# Substitutions in a nanobody against a bacterial glutaredoxin

The nanobody covers the surface of a bacterial glutaredoxin around its Cys-Pro-Tyr-Cys active-site motif, a patch of loops and helices that mixes exposed rings with aliphatic and charged side chains. Most contacts come from the binder's CDR3 loop, with a few from CDR1 and CDR2.

Target sequence: MPQVKVYTTAYCPYCVRAKSLLTNKGVPFDEINLEGKHQELLDLKEKTGMRTVPQIFVGDHFVGGFQELSAINQSGELDRLLNQD

Starting nanobody: QVQLVESGGGSVQAGGSLRLSCAASGKTFSIKWWGWFRQAPGKEREGVAALFVGDGSTYYADSVKGRFTVSLDNAKNTVYLQMNSLKPEDTALYYCAAGDEEEGGSFIEEFYDYWGQGTQVTVSA

Co-folded model of the target and the binder:
């Protein structure tokens, strides 16, 4: 199973929802909290084109934010990504 | 576009209260988040309070929790910051911010699209 990463900050309701989705699905993940880490947020934005959090990766695949994670979970694509290893 | 205008700043003694207002004009229907930030001389600007329009949830920095209250009058496109039990450490230029993205907001300045010019709050000992 590939490494799942969730980039977050404090005071982020959609970060809570993304983590809850993964936890309820039984998917382990690494949370990378960028609160107070301005340069790291800018670096992440440059890498992904997305300025906000959460940002979710499955292995090297960029999923996006919560709305994208929720959509691929409902479609079954998240399960496919998680089983590709 | 959205324009934001803050008002209500001023000088008070420690223990006093002030109410800041931030009126929005323009394409205000797009606003998903309101935020209040402040910048003291020589310090970085920091988040103080935020409000998510979708469900009315509010968020506060630990330093102001229990003393400050953010609220929204959606009919007037105006957000307020009620500041009670003010301390000299609350002295700062206070900024109103608004953002169009639902997964934005919080106390991250880059998540906000529109900013006011700021209103000065000075709290004397």
């Amino acid at each position: 199973m590939p490494q799942v990463k969730v980039y977050t900050t404090a005071y982020c309701p959609y970060c809570v929802r993304a983590k809850s989705l993964l936890t309820n699905k039984g998917v382990p993940f690494d949370e990378i909290n960028l609160e107070g880490k301005h340069q790291e947020l800018l670096d992440l934005k440059e890498k992904t084109g997305m300025r906000t959090v959460p940002q979710i990766f499955v292995g090297d695949h960029f999923v996006g934010g919560f709305q994208e994670l929720s959509a691929i979970n409902q479609s079954g694509e998240l399960d496919r990504l998680l089983n590709q290893d | 576009q959205v324009q934001l205008v803050e008002s209500g700043g001023g000088s008070v003694q420690a223990g006093g209260s002030l109410r800041l207002s931030c009126a929005a004009s323009g394409k205000t229907f797009s606003i998903k988040w309101w935020g209040w930030f402040r910048q003291a001389p020589g310090k970085e600007r920091e988040g103080v309070a935020a409000l998510f329009v979708g469900d009315g949830s509010t968020y506060y920095a630990d330093s102001v929790k229990g003393r400050f209250t953010v609220s929204l009058d959606n009919a007037k496109n105006t957000v307020y910051l009620q500041m009670n039990s003010l301390k000299p450490e609350d002295t700062a230029l206070y900024y109103c911010a608004a953002g169009d993205e639902e997964e934005g907001g919080s106390f991250i300045e880059e998540f906000y699209d529109y900013w006011g010019q700021g209103t000065q709050v000075t709290v004397s000992a």

Residues are numbered sequentially along each chain, not by an antibody scheme. All structures and changes in binding described here are computed, not measured. Each step alters the binder and is compared with the parent sequence, the best design up to that point.

## p.Phe111Tyr

The substitution p.Phe111Tyr is predicted to impair binding severely. In the parent sequence, Phe111 of CDR3 rests against target Arg51, Thr52 and Val53, whereas the variant cannot be docked with confidence. The added hydroxyl may find neither room nor a hydrogen-bond partner there.

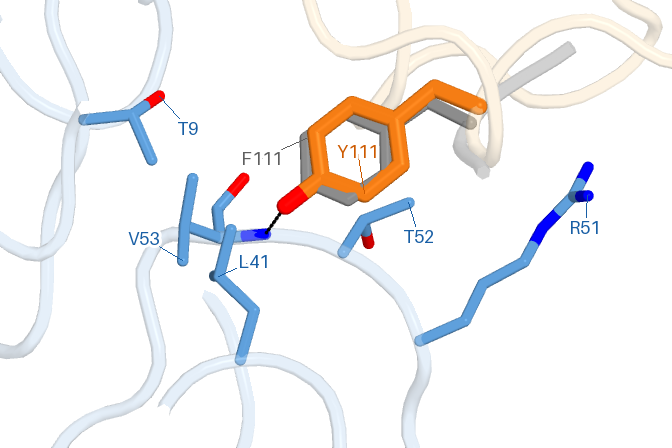
The p.Phe111Tyr substitution near target Arg51, Thr52 and Val53, with the old side chain gray, the new one orange and target residues blue. Throughout, dashed lines are the polar contacts of just the one model drawn; only those that persist from model to model count as bonds in the text.

## p.Ile108Gly and p.Asp113Gln

Together, p.Ile108Gly and p.Asp113Gln are predicted to impair binding greatly, leaving no reliable model of the complex. Glycine removes the side chain that lies against target Thr9, and glutamine removes the charge that pairs with target Arg51. Either CDR3 change could be responsible.

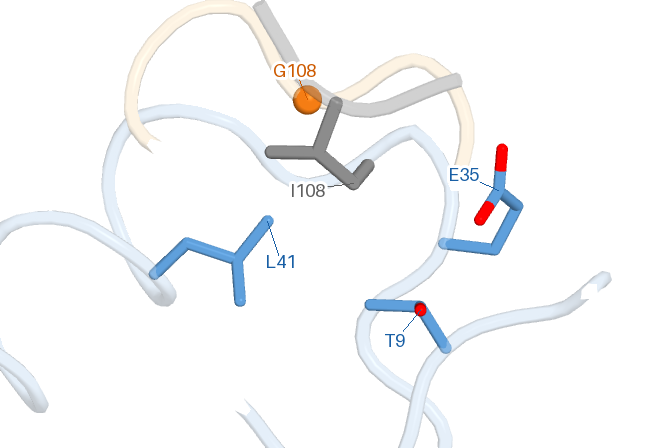
The p.Ile108Gly substitution with target Thr9, Glu35 and Leu41.

## p.Ile108Gly and p.Phe111Ile

Combining p.Ile108Gly with p.Phe111Ile is predicted to impair binding sharply, and the binder's placement becomes uncertain. The pair strips away the side chain on target Thr9 and replaces the flat ring on target Arg51, Thr52 and Val53 with a smaller, branched group. The two effects cannot be separated.

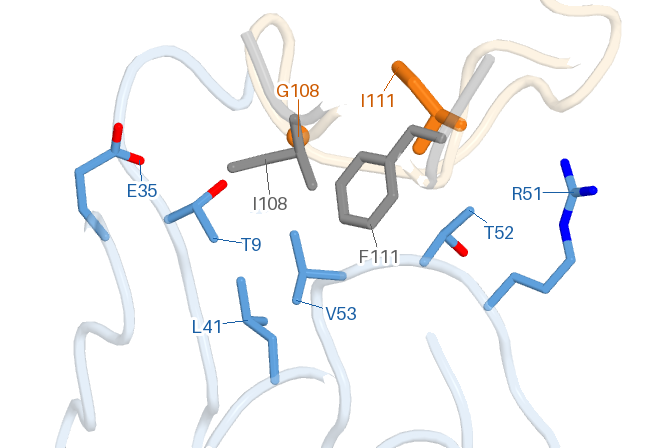
The p.Phe111Ile and p.Ile108Gly substitutions with target Thr9, Leu41, Arg51, Thr52 and Val53.

## p.Glu102Phe

On its own, p.Glu102Phe is predicted to impair binding heavily. Binder Glu102 only grazes target Tyr14 and Gln67, so lost contacts hardly explain why the variant has no dependable docked structure. A bulky, rigid ring may disturb this part of CDR3.

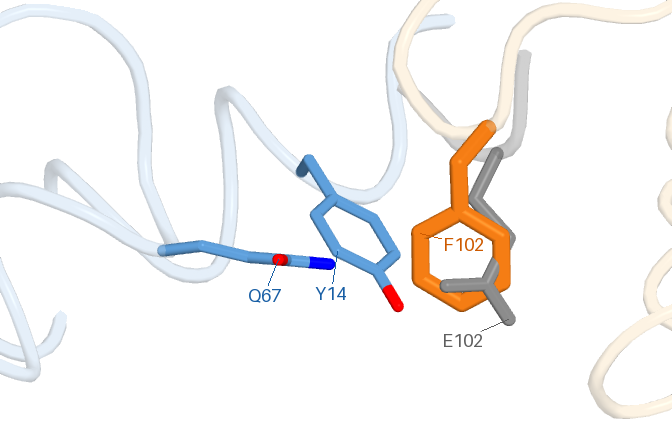
The p.Glu102Phe substitution with target Tyr14 and Gln67.

## p.Phe107Val

The substitution p.Phe107Val is predicted to impair binding. Valine still touches target Tyr11, as phenylalanine does, and binder Ser106 gains a hydrogen bond to that tyrosine's backbone. The short side chain probably covers less of the target ring, a loss the new bond does not appear to offset.

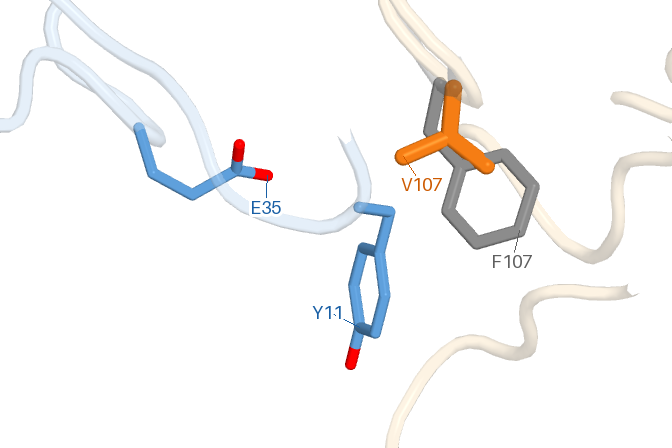
The p.Phe107Val substitution with target Tyr11 and Glu35.

## p.Phe111Leu and p.Tyr112Thr

Paired, p.Phe111Leu and p.Tyr112Thr are predicted to impair binding severely, with no trustworthy arrangement of the two proteins. Binder Phe111 sits on target Arg51, Thr52 and Val53, while its neighbour Tyr112 only brushes that arginine. Two adjacent rings disappear at once, so neither can be singled out.

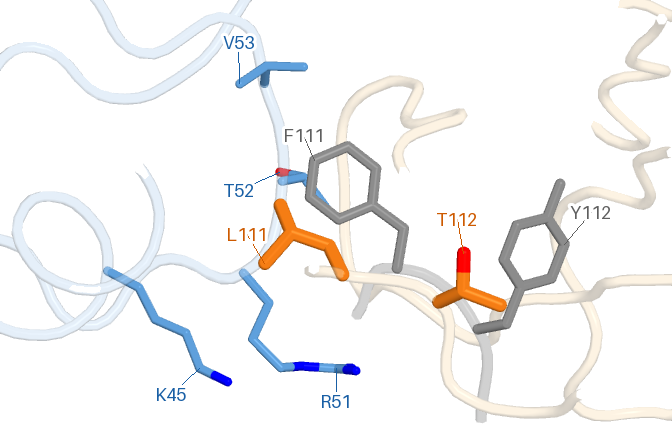
The p.Phe111Leu and p.Tyr112Thr substitutions with target Lys45, Arg51, Thr52 and Val53.

## p.Tyr59Leu and p.Asp113Glu

The combination of p.Tyr59Leu and p.Asp113Glu is predicted to impair binding greatly. In the parent sequence, Tyr59 of CDR2 leans on target Pro13 and Asp113 forms a salt bridge with target Arg51. The variant cannot be placed reliably, perhaps because the ring is gone or because the longer acid misaligns its charge.

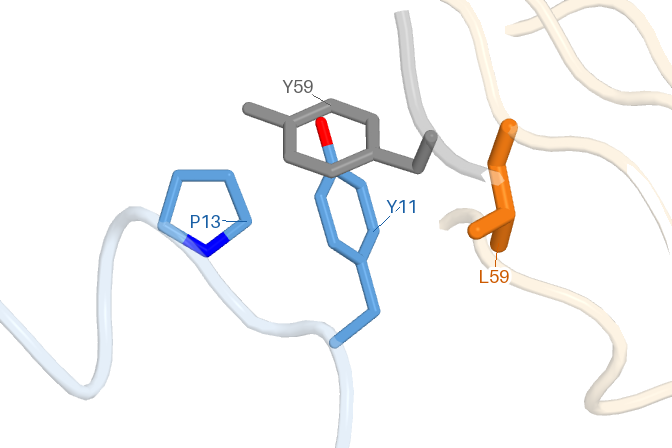
The p.Tyr59Leu substitution with target Tyr11 and Pro13.

## p.Glu103Ala and p.Phe111Tyr

Introducing p.Glu103Ala with p.Phe111Tyr is predicted to impair binding sharply, and no convincing complex emerges. Binder Glu103 lies against target Tyr14 and Phe66 and hydrogen-bonds to the backbone of target Phe66 and Gln67, bonds an alanine side chain cannot make. Since p.Phe111Tyr alone already carries a large penalty, alanine's share is unknown.

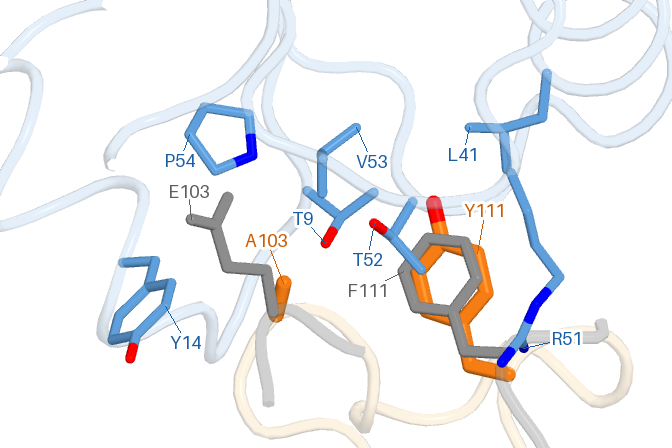
The p.Glu103Ala and p.Phe111Tyr substitutions with target Tyr14, Arg51, Thr52, Val53 and Pro54.

## p.Tyr112Gln

The single change p.Tyr112Gln is predicted to impair binding. Both side chains make only glancing contact with target Arg51, so the interface offers no clear explanation. The tyrosine may help support CDR3 from within the nanobody. The starting design remains the parent sequence.

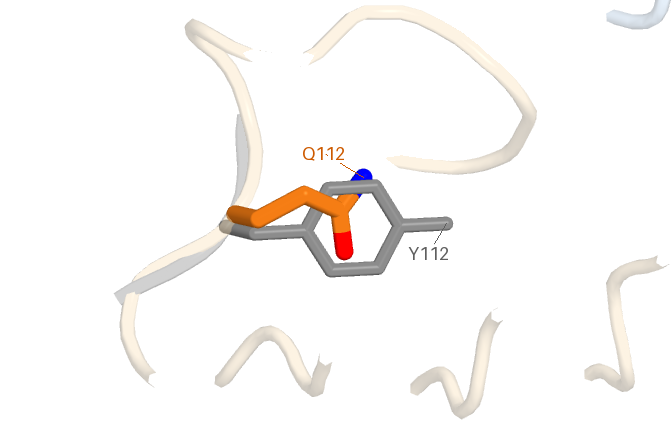
The p.Tyr112Gln substitution, with no target residue near enough to be drawn.

## p.Gly104Ala

The substitution p.Gly104Ala is predicted to improve binding. Glycine just reaches target Thr52, whereas alanine lightly touches target Tyr11, Cys12, Pro13 and Val53. Binder Glu103 gains a backbone-to-backbone hydrogen bond with target Val53, binder Phe52 meets target Pro13, and binder Glu101 settles against target Thr52.

The methyl group may fill a small gap and stiffen the loop. That apparently outweighs losing the salt bridge from binder Glu101 to target Arg51 and the packing of binder Ser106 on target Tyr11. This variant becomes the parent sequence.

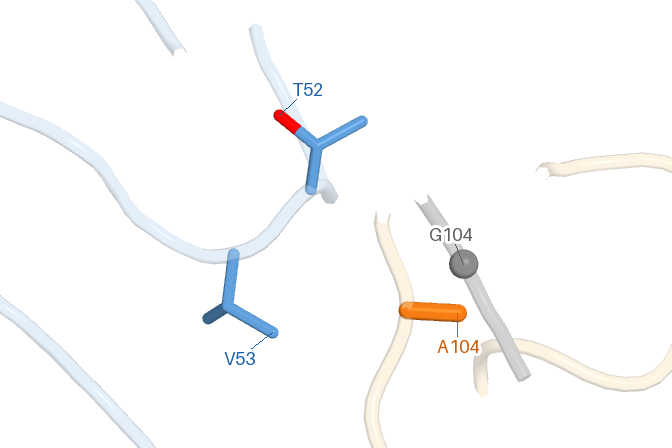
The p.Gly104Ala substitution with target Thr52 and Val53.

## p.Glu102Leu

On the new parent sequence, p.Glu102Leu is predicted to impair binding. Leucine lies against target Tyr14, as glutamate now does. Binder Glu101 recovers its salt bridge to target Arg51, while the backbone hydrogen bond of binder Glu103 moves from target Val53 to Thr52. These mixed changes give no clear cause, and the substitution is dropped.

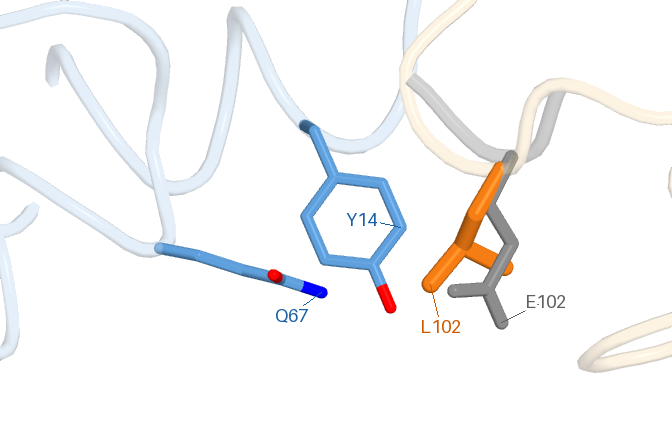
The p.Glu102Leu substitution with target Tyr14 and Gln67.

## p.Phe107Leu

Here p.Phe107Leu is predicted to impair binding severely. Leucine keeps the contact with target Tyr11, binder Ser106 regains its packing there, and the backbone of binder Phe111 bonds to target Arg51. However, binder Phe52 leaves target Pro13, and binder Glu103 loses its backbone bond to target Val53. The loop may be seated differently, though the contacts do not account for so large a penalty.

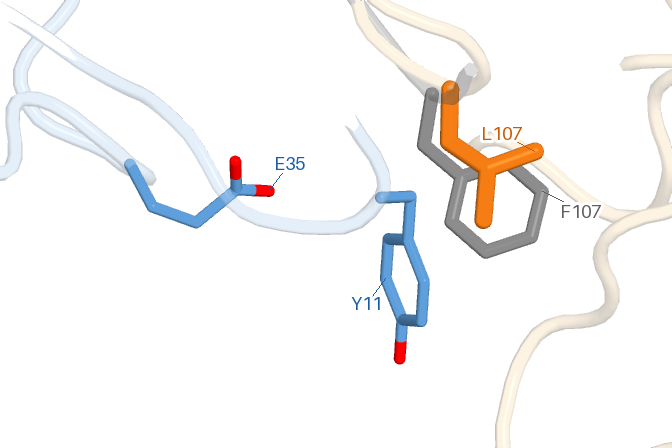
The p.Phe107Leu substitution with target Tyr11 and Glu35.

## p.Ser106Ala

The substitution p.Ser106Ala is predicted to improve binding. Serine bonds to the backbone of target Tyr11 through both its hydroxyl and its own backbone. Alanine keeps the backbone bond and nestles against the tyrosine, suggesting that a small nonpolar group suits this spot better than a hydroxyl.

Binder Glu101 also regains its salt bridge to target Arg51, and binder Glu103 shifts its backbone bond from target Val53 to Thr52. Ala106 joins Ala104 in the parent sequence.

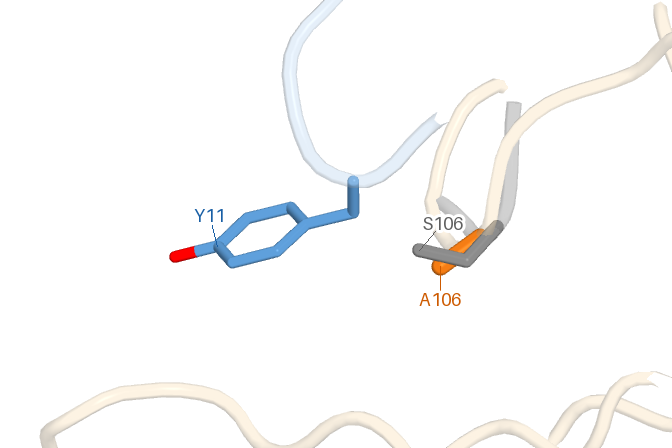
The p.Ser106Ala substitution with target Tyr11.

## p.Gly105Leu

The change p.Gly105Leu is predicted to impair binding greatly, and the variant has no credible bound position. Binder Gly105 skims target Thr9, Tyr11 and Cys12. Leucine probably cannot fit so close to this target loop, or cannot adopt the backbone shape that glycine allows.

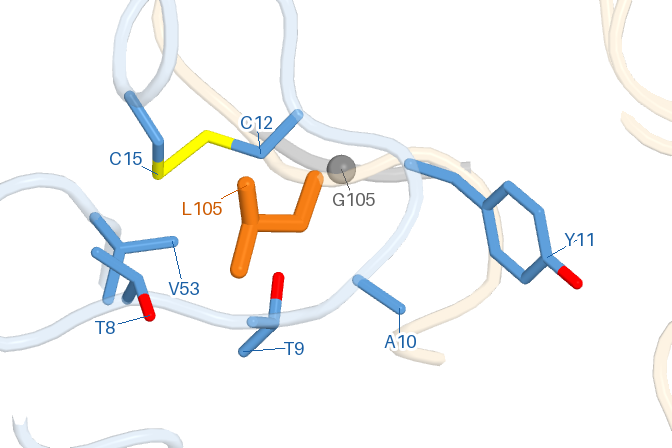
The p.Gly105Leu variant laid onto the parent sequence's pose, with target Thr9, Tyr11, Cys12 and Val53.

## p.Glu102Leu and p.Glu110Leu

Together, p.Glu102Leu and p.Glu110Leu are predicted to improve binding. Binder Leu102 stays against target Tyr14 but lacks glutamate's hydrogen bond to it. Binder Leu110 gives up glutamate's packing and hydrogen bond with target His38 and instead lies among target Leu41, Leu42, Lys45 and Arg51, keeping the backbone bond to the arginine. Target Leu41 now meets binder Ile108 rather than Phe111, and the backbone bond of binder Glu103 returns from target Thr52 to Val53.

Two leucines and the aliphatic stems of lysine and arginine make a plausible home for a hydrophobic side chain. Leu110 is thus the likelier contributor, especially as p.Glu102Leu alone is unfavorable on an earlier parent sequence, but no variant isolates it. Both substitutions are carried forward.

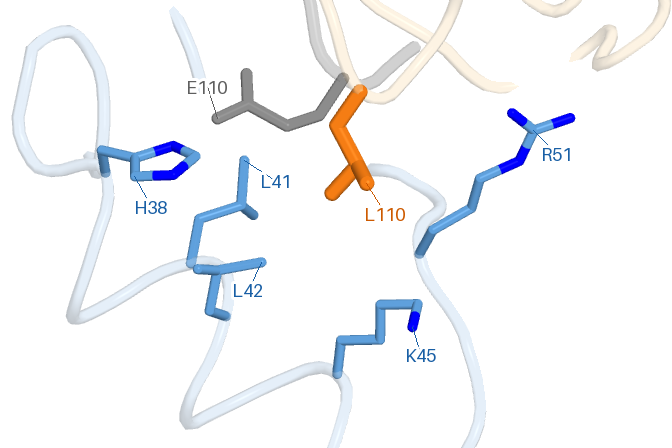
The p.Glu110Leu substitution with target His38, Leu41, Leu42, Lys45 and Arg51.

## p.Phe107Leu

On this parent sequence, p.Phe107Leu is predicted to leave binding essentially unchanged. Leucine takes over the contact with target Tyr11, and no other contacts shift. The contrast with its earlier large penalty suggests that tolerance depends on the rest of the loop, which may now be better anchored. Binder Phe107 is retained.

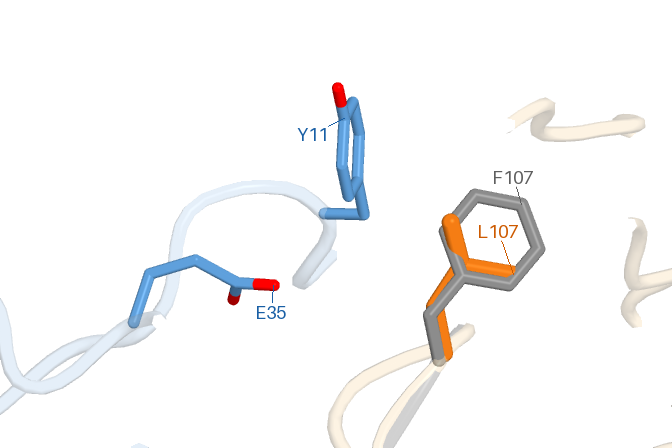
The p.Phe107Leu substitution with target Tyr11 and Glu35.

## p.Tyr59Phe

The substitution p.Tyr59Phe is predicted to make little difference to binding. Binder Tyr59 now rests on target Tyr11, and phenylalanine touches both that residue and target Pro13. The hydroxyl seems dispensable, but removing it brings no advantage, so the tyrosine stays.

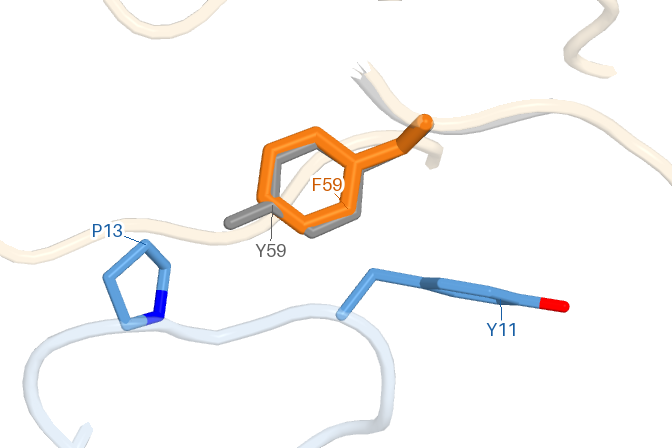
The p.Tyr59Phe substitution with target Tyr11 and Pro13.

## p.Phe107Ala

The change p.Phe107Ala is predicted to impair binding. Phenylalanine lies against target Tyr11, whereas alanine makes no lasting contact with the target. Taken with the valine and leucine variants, this suggests that the position needs a large nonpolar side chain, although size alone is not always enough.

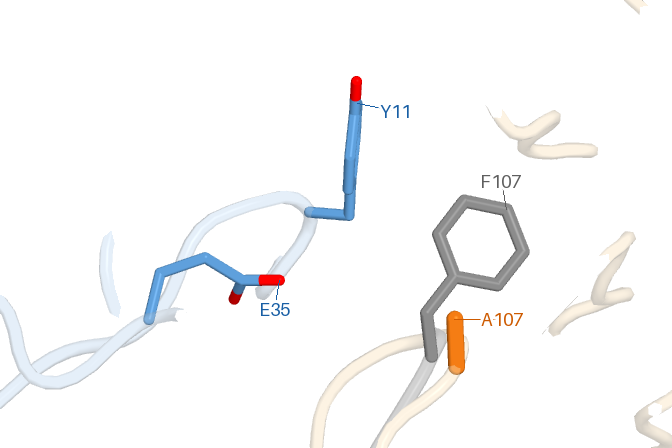
The p.Phe107Ala substitution with target Tyr11 and Glu35.

## p.Phe52Tyr and p.Glu103Thr

Jointly, p.Phe52Tyr and p.Glu103Thr are predicted to impair binding severely, leaving the docking unresolved. The first adds a hydroxyl to the CDR2 ring that sits on target Pro13 and Tyr14. The second shortens and neutralizes the side chain that reaches the backbone of target Phe66 and Gln67. Either could be the cause, and moving an acid away from target Glu68 evidently does not compensate.

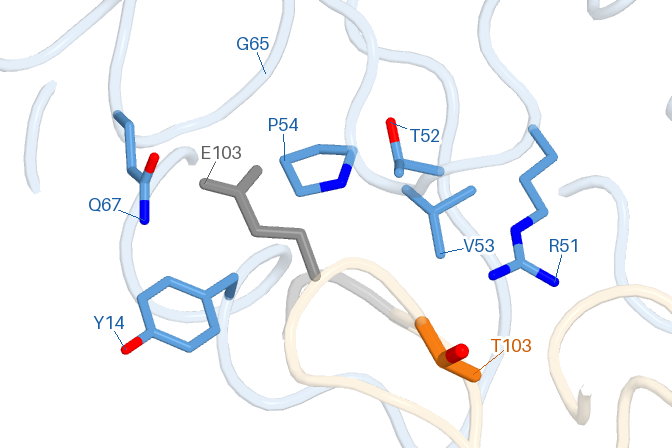
The p.Glu103Thr variant laid onto the parent sequence's pose, with target Tyr14, Val53, Gly65 and Gln67.

## The resulting design

The best design carries p.Glu102Leu, p.Gly104Ala, p.Ser106Ala and p.Glu110Leu, all in CDR3. Together they are predicted to improve binding greatly over the starting nanobody, and the interface is modelled with confidence.

Final sequence: QVQLVESGGGSVQAGGSLRLSCAASGKTFSIKWWGWFRQAPGKEREGVAALFVGDGSTYYADSVKGRFTVSLDNAKNTVYLQMNSLKPEDTALYYCAAGDELEAGAFIELFYDYWGQGTQVTVSA

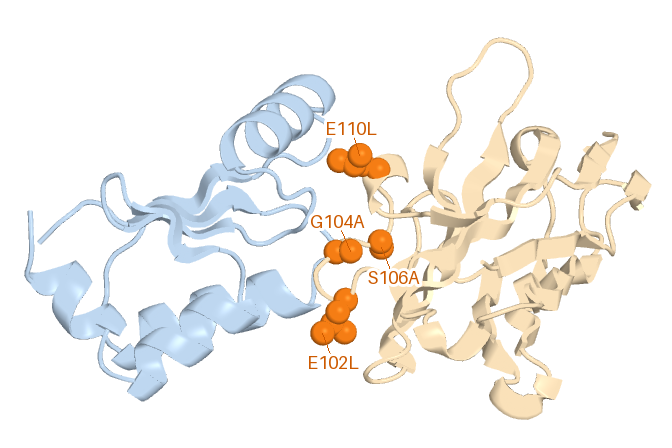
The final complex, with the target pale blue, the binder pale orange and the side chains that differ from the start as orange spheres.

## What this target wants from a binder

The predictions favor nonpolar cover for target Tyr11, Pro13 and Tyr14, supplied by binder Trp33, Phe52, Tyr59 and Phe107. Phenylalanine serves equally at binder position 59, and leucine at 107 in the final background only. Close to the active-site loop they favor very small binder residues: alanine at 104 and 106, glycine at 105.

They also favor hydrophobic side chains on the neighbouring patch, with binder Ile108 against target Thr9, Glu35 and Leu41, binder Leu110 among target Leu41, Leu42, Lys45 and Arg51, and binder Phe111 on target Thr52 and Val53. Binder Leu102, on target Tyr14, is supported only in company with Leu110.

The favored design keeps binder Glu101 and Asp113 paired with target Arg51, and binder Glu103 bonded to the target backbone at Val53, Phe66 and Gln67. None of these acids is changed alone, so their individual worth is uncertain.

Within the binder, the predictions argue against tyrosine at 111, phenylalanine at 102, bulk at 105, short side chains at 107 and replacing Tyr112 with glutamine, even though that tyrosine scarcely meets the target.